# Designing a minibinder against a NUDIX hydrolase

The target is a NUDIX hydrolase from Galactobacillus timonensis, or possibly one domain of it. The binder is an 86-residue miniprotein.

Target sequence: MIESSCVYLIQDGKWLFLERNRKKNDLNHGYWIGIGGKKEAGETIRECALREVKEETGLEVKDLQFQGRVYFRQDAYREVISVYTASLWTGSVQQDPEGTLGWIREEDVMKLHLWPGDRIFLERMLKKDVPFFYHMVYDAQGQLVEVKELQAEGEL

Starting binder: MKKLTKEQREELALAADSLIKDFEKGIGDQFKNKDKETILRYAKAYLSTANNLLEAYMQTKDPEYYKKAIKLLEITRKTLEAAEKK

A model of the two together, with the target as the first chain:
């Protein structure tokens, strides 16, 4: 089971997103996603979230807040994604001039090119209706074919 | 009021401990070089976390949530006092 983190930094009504536009072979190519990545050996998922934000933005987050978890499946690929927000950090955003990171106004988040599953849990987050625990299945064409909200941790 | 899961309460406790530790490391000088708006952002985070801890206490009656909430409320008050001096 692959474990990963996904973090949305929020300040002044704007959310920091990562636009995936550099690799042709990237499953996320053309999509806007939160800041995150796969957990490494010897770290917790919270430590992973902090490390990934530091690596991608240069920021040291102070107030990581758990929002929910998504058990993701596409064909044989399975991943559990822990979703967080943060609003306090030190440092300044290090942004590639070619537009990898973008501050998106809260009212514009749902206008972004988003994975269908991300759209579902972001809508919950925008309404502050958290935590969420989802099982989500995508088919080989990237269509979301199953969404199940879990009532208790470990219901898969 | 939505019930907090055990996992959410554990994550909340970790977040609270991190904020308390961060504040205690900076006692006296944490906000010296920060503007009022930044200090108010800290206060909002402490207050929001304290509110969530009170919800966890109300749902579980576990006194550790109450103790952490009180600590963060005191931290919030001190942070607001620092913001007012700006």
């Amino acid at each position: 089971m692959i474990e990963s983190s996904c973090v949305y930094l929020i300040q002044d009504g704007k959310w920091l997103f990562l636009e995936r536009n550099r690799k042709k072979n990237d499953l996320n190519h053309g999509y806007w996603i939160g800041i995150g990545g796969k957990k490494e050996a010897g770290e917790t998922i919270r430590e992973c979230a902090l490390r990934e934000v530091k690596e991608e933005t240069g920021l040291e987050v102070k107030d990581l807040q758990f929002q929910g978890r998504v058990y993701f499946r596409q064909d044989a690929y399975r991943e559990v994604i822990s979703v967080y927000t943060a609003s306090l950090w030190t440092g300044s955003v290090q942004q590639d001039p070619e537009g990898t990171l973008g501050w998106i106004r809260e009212e514009d988040v749902m206008k972004l090119h988003l994975w269908p599953g991300d759209r579902i849990f972001l809508e919950r987050m925008l309404k502050k209706d958290v935590p969420f625990f989802y099982h989500m299945v995508y088919d080989a064409q990237g269509q979301l074919v199953e969404v199940k909200e879990l009532q208790a941790e470990g219901e898969l | 009021m939505k019930k907090l899961t055990k996992e959410q309460r554990e994550e909340l406790a970790l977040a609270a401990d991190s904020l308390i530790k961060d504040f205690e490391k900076g006692i006296g000088d944490q906000f010296k070089n920060k503007d009022k708006e930044t200090i108010l952002r800290y206060a909002k985070a402490y207050l929001s976390t304290a509110n969530n801890l009170l919800e966890a206490y109300m749902q579980t009656k576990d006194p550790e949530y109450y103790k952490k909430a009180i600590k963060l409320l005191e931290i919030t008050r001190k942070t607001l006092e620092a913001a007012e001096k700006k």

The site combines charged target residues, including Asp12, Arg46, Lys62 and Arg69, with the hydrophobic surfaces of Phe66, Tyr84, Leu88 and Phe133. The binder faces it with an N-terminal loop and two helices.

Every structure and binding outcome here is predicted from a modeled interface rather than measured. Each trial alters the best design so far, called the parent.

## Contacts along both helices

Trial 1. The binder's Thr5 grazes target Phe133, Glu7 forms a salt bridge with Arg69 near Glu153, and Tyr42 rests on Leu88. Do T5V, E7D and Y42L together leave affinity intact?

Prediction: No, it drops sharply, and the model finds no reliable placement for the binder. The shorter Asp7 may struggle to reach Arg69, but the three effects cannot be separated.

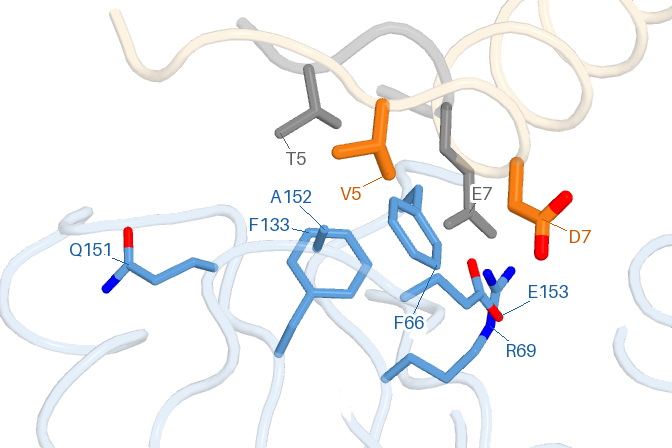
E7D and T5V near target Arg69, Phe133 and Glu153, with old side chains gray, new ones orange and target residues blue. In every panel, a dashed line is a polar contact in that particular model; some don't hold up in repeat predictions, and the text doesn't count them.

Trial 2. The binder's Ala15 brushes target Arg46 and Leu64, Leu19 lies against Asp63, and Ala45 meets Leu88. Where does A15G/L19R/A45V stand relative to the parent?

Prediction: Far behind, with no dependable bound structure. Glycine can destabilize a helix and valine may crowd Leu88, though neither is tested alone.

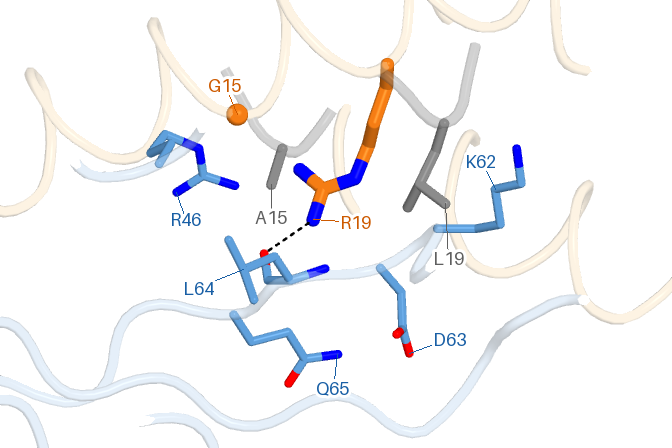
L19R and A15G beside target Arg46, Lys62, Asp63 and Leu64.

Trial 3. Thr49, in the binder's second helix, makes no persistent target contact. Where does T49Y land relative to the parent?

Prediction: Far below it, and the binding pose becomes uncertain. Lost contacts cannot explain this; perhaps there is no room for a large ring.

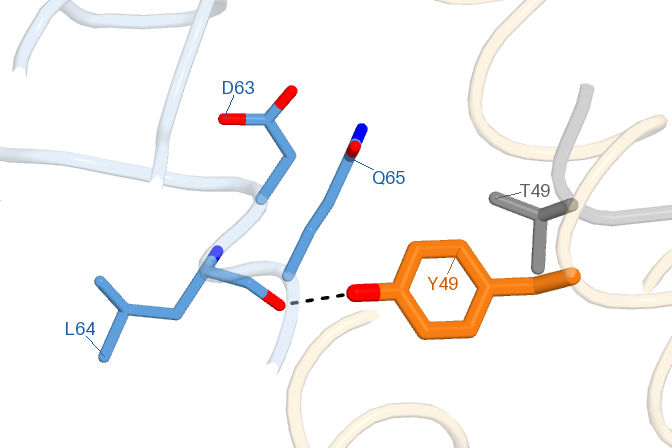
T49Y near target Asp63, Leu64 and Gln65.

Trial 4. The binder's Glu7 pairs with target Arg69, and Ala15 skims Arg46 and Leu64. Between them, Glu11 bridges to Arg46, hydrogen-bonds to Tyr84 and lies against Phe66. Does affinity survive E7D, E11L and A15I?

Prediction: No, it falls steeply, without a credible docked arrangement. Leucine cannot reproduce Glu11's polar bonds, although the other substitutions may contribute.

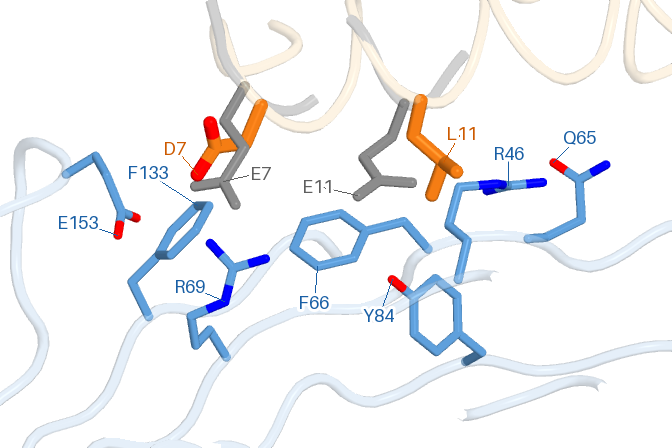
E11L and E7D overlaid on the parent's pose, near target Arg46, Phe66, Arg69 and Tyr84.

Trial 5. The binder's Lys2 sits near the similarly charged target Arg124, Arg41 touches Gln11 and pairs with Asp12, and Ala45 meets Leu88. How does K2E/R41Y/A45F compare with the parent?

Prediction: It falls far behind, with no trustworthy pose. New aromatic rings could crowd the surface around Leu88, but the cause is unresolved.

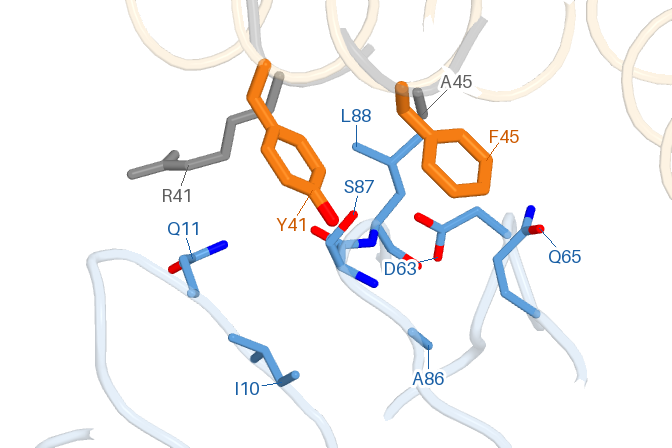
A45F and R41Y superimposed on the parent's pose, near target Gln11, Gln65 and Leu88.

Trial 6. The binder's Lys2 neighbors target Arg124, while Glu7 and Glu11 pair with Arg69 and Arg46, respectively. Where does K2M/E7R/E11F land?

Prediction: Far below the parent, and the model cannot settle on a complex. Removing both acids and facing Arg69 with another arginine plausibly spoils the charge match.

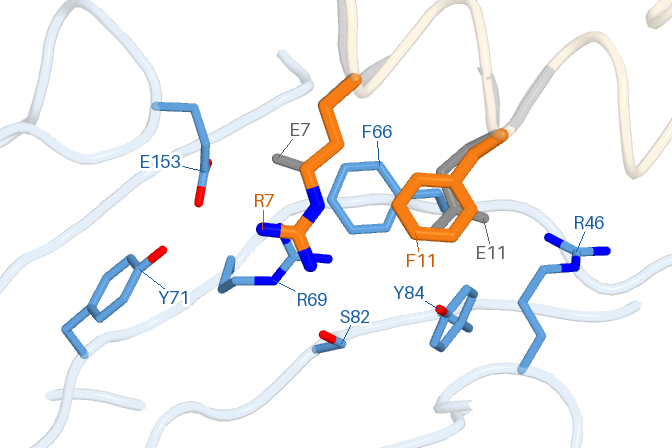
E11F and E7R laid onto the parent's pose, near target Arg46, Phe66, Arg69 and Tyr84.

## The first helix around Arg46 and Phe66

Trial 7. The binder's Ser18 makes only glancing contact with target Lys62. Does S18E leave affinity intact?

Prediction: Affinity actually increases greatly. Glu18 forms a salt bridge with Arg46, and elsewhere binder Thr5 gains contact with Ala152. Glutamate probably supplies the reach and negative charge that serine lacks. This variant becomes the parent.

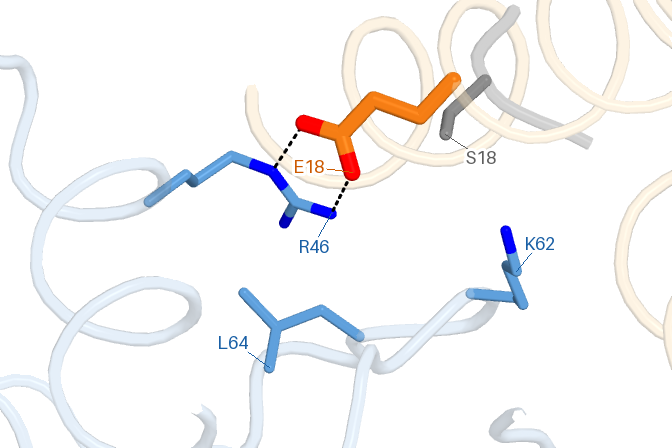
S18E with target Arg46, Lys62 and Leu64.

Trial 8. In this parent, Glu11 bridges to target Arg46 and Arg69, leans on Phe66 and Tyr84, and hydrogen-bonds to Tyr84. Where does E11S stand?

Prediction: Far behind the parent. Ser11 hydrogen-bonds to Arg46 and the Phe66 backbone, and binder Leu19 picks up contact with Lys62. These apparently cannot replace the lost salt bridges and the bond to Tyr84.

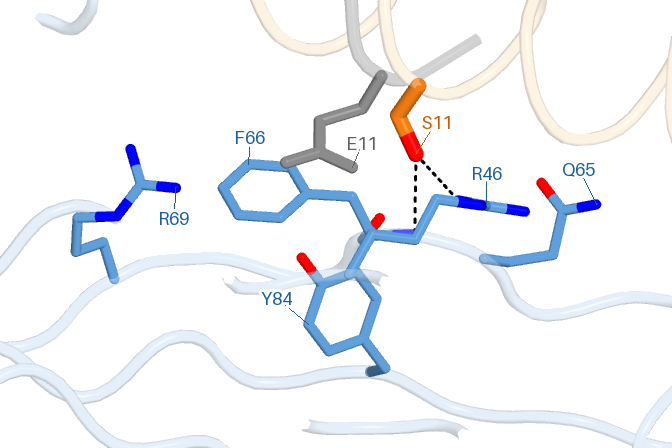
E11S among target Arg46, Phe66, Arg69 and Tyr84.

Trial 9. The binder's Gln8 rests on target Pro131 and Leu14 on Arg46, while Gln30, in a loop, has no lasting target contact. Where does Q8A/L14A/Q30E land?

Prediction: Above the parent. Ala8 nestles against Phe66, Ala14 still touches Arg46, and Glu30 makes no sustained contact. Binder Glu7 also comes near the like-charged Glu153. Small, helix-favoring alanines may seat the helix better, but no single substitution can take the credit. All three carry forward into the new parent.

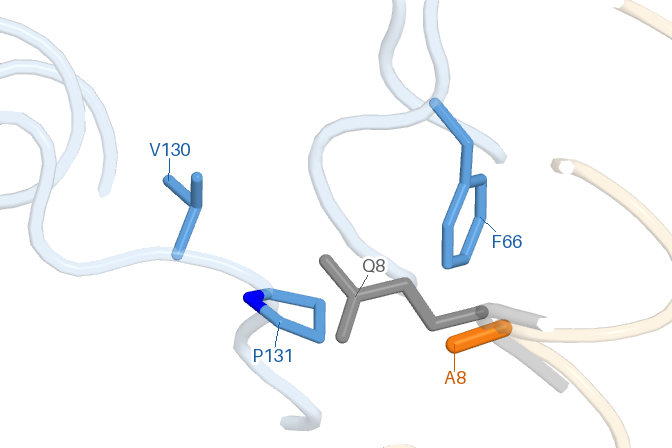
Q8A near target Phe66, Val130 and Pro131.

Trial 10. The binder's Glu11 still links target Arg46, Arg69 and Tyr84 while touching Phe66. Does E11V preserve affinity?

Prediction: No, it drops heavily, and no convincing complex emerges. Since both polar serine and hydrophobic valine fare badly as lone substitutions, glutamate's charge and length probably matter here.

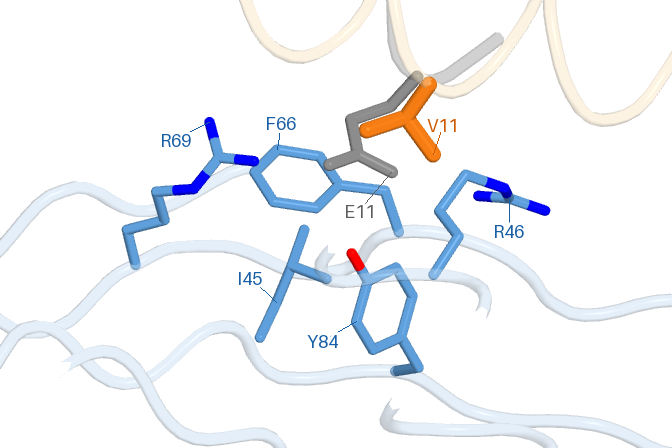
E11V placed on the parent's pose, near target Arg46, Phe66, Arg69 and Tyr84.

## Charged and polar contacts across the site

Trial 11. The binder's Arg41 lies against target Gln11 and forms a salt bridge with Asp12. Where does R41L stand?

Prediction: About level with the parent, which is kept. Leu41 gives up those contacts and only brushes Leu88, suggesting that this salt bridge adds little.

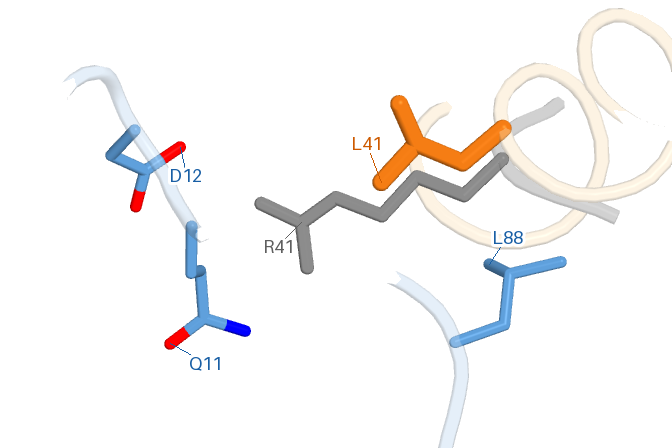
R41L near target Gln11, Asp12 and Leu88.

Trial 12. The binder's Glu11 engages target Arg46, Arg69, Phe66 and Tyr84, Leu19 touches Asp63, and Thr60 has no regular partner. Where does E11M/L19Y/T60D land?

Prediction: Far below the parent, with its placement unresolved. Methionine offers length without charge, so the result fits a need for Glu11, though the accompanying substitutions could also hurt.

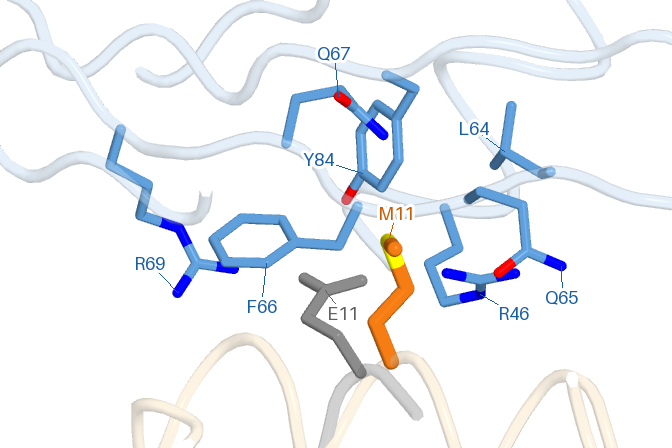
E11M overlaid on the parent's pose, near target Arg46, Phe66, Arg69 and Tyr84.

Trial 13. The binder's Glu18 forms a salt bridge with target Arg46. Does E18L leave affinity intact?

Prediction: No, it drops. Leu18 settles against Leu50 and Lys62, but this packing seems to be worth less than the charge pair it replaces.

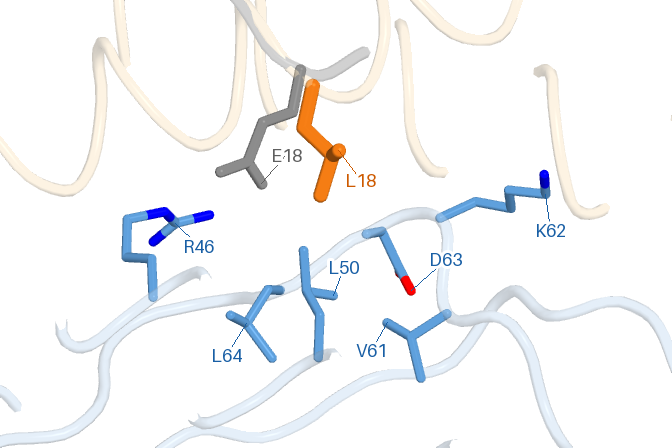
E18L with target Arg46, Leu50 and Lys62.

Trial 14. The binder's Glu7 pairs with target Arg69, touches Phe133 and sits near Glu153. Glu18 pairs with Arg46, and Gln59 has no consistent contact. Where does E7N/E18V/Q59H stand?

Prediction: Far behind the parent. Asn7 hydrogen-bonds to Arg69 and Glu153, Val18 merely grazes Lys62, and His59 remains unengaged. Binder Glu30 gains a salt bridge with Lys62, but losing the charge pairs with both arginines likely outweighs it.

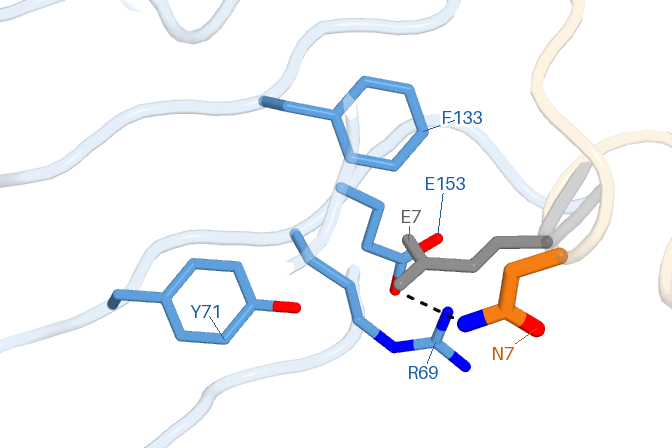
E7N near target Arg69, Tyr71, Phe133 and Glu153.

Trial 15. The binder's Arg41 contacts target Gln11 and pairs with Asp12. Where does R41K land?

Prediction: On par with the parent, which stays. Lys41 keeps the Asp12 salt bridge without the Gln11 contact, and binder Glu7 no longer sits close to Glu153. Together with the leucine result, this suggests a tolerant position.

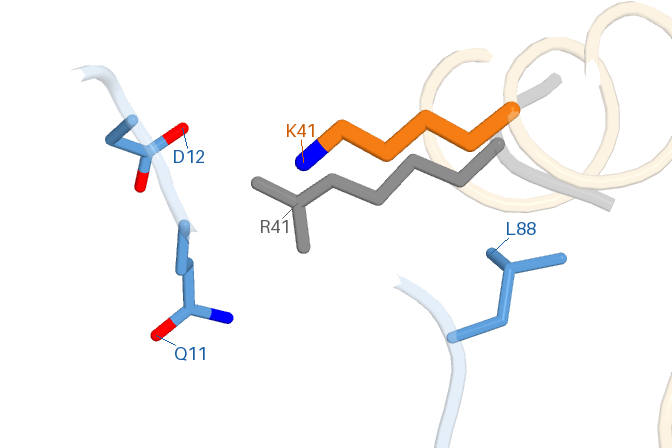
R41K beside target Gln11, Asp12 and Leu88.

Trial 16. The binder's Lys2 now bridges to target Asp129 and Glu149 and hydrogen-bonds to the Pro131 backbone, close to the positive Arg124. Does K2Q leave affinity intact?

Prediction: Yes, it is about the same, and the parent is kept. Gln2 only skims Arg124, Asp129, Val130 and Pro131, and binder Glu7 loses its proximity to Glu153. Relief of repulsion may offset the lost bonds, or this terminal loop may simply contribute little.

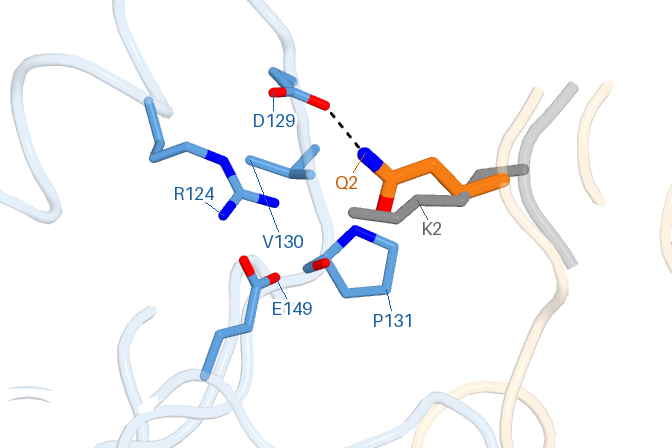
K2Q near target Arg124, Asp129, Pro131 and Glu149.

## The complete interface

The best design comes from trial 9 and carries Q8A, L14A, S18E and Q30E. It is predicted to bind far better than the starting design, with a confidently modeled interface.

Final binder: MKKLTKEAREELAAAADELIKDFEKGIGDEFKNKDKETILRYAKAYLSTANNLLEAYMQTKDPEYYKKAIKLLEITRKTLEAAEKK

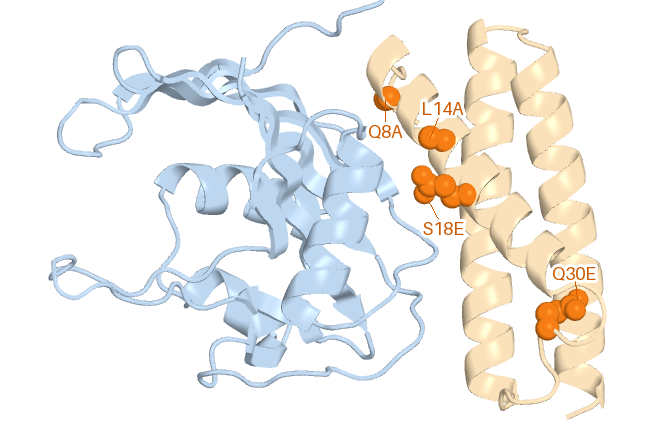
The final complex, with the target pale blue, the binder pale orange and side chains that differ from the start as orange spheres.

## What this target wants

Above all, the predictions favor glutamates on the binder's first helix facing the target's arginines. Glu11 reaches Arg46, Arg69 and Tyr84, and every variant replacing it fares far worse. Glu18 also pairs with Arg46 and outperforms serine and leucine. Glu7, opposite Arg69, looks worth keeping, though it is only ever changed alongside other residues.

Alanines at binder positions 8 and 14 fit against Phe66 and Arg46, but their predicted benefit is seen only together with Q30E. Binder Leu19, Asp22 and Tyr42 contact Asp63, Lys62 and Leu88, respectively, and their individual importance is untested.

Salt bridges elsewhere seem to matter less: binder position 41 accepts arginine, lysine or leucine, and position 2 accepts lysine or glutamine. The predictions argue against removing the negative charge at 11 or 18, and against a bulky tyrosine at 49, where the final design's threonine hydrogen-bonds to target Gln65.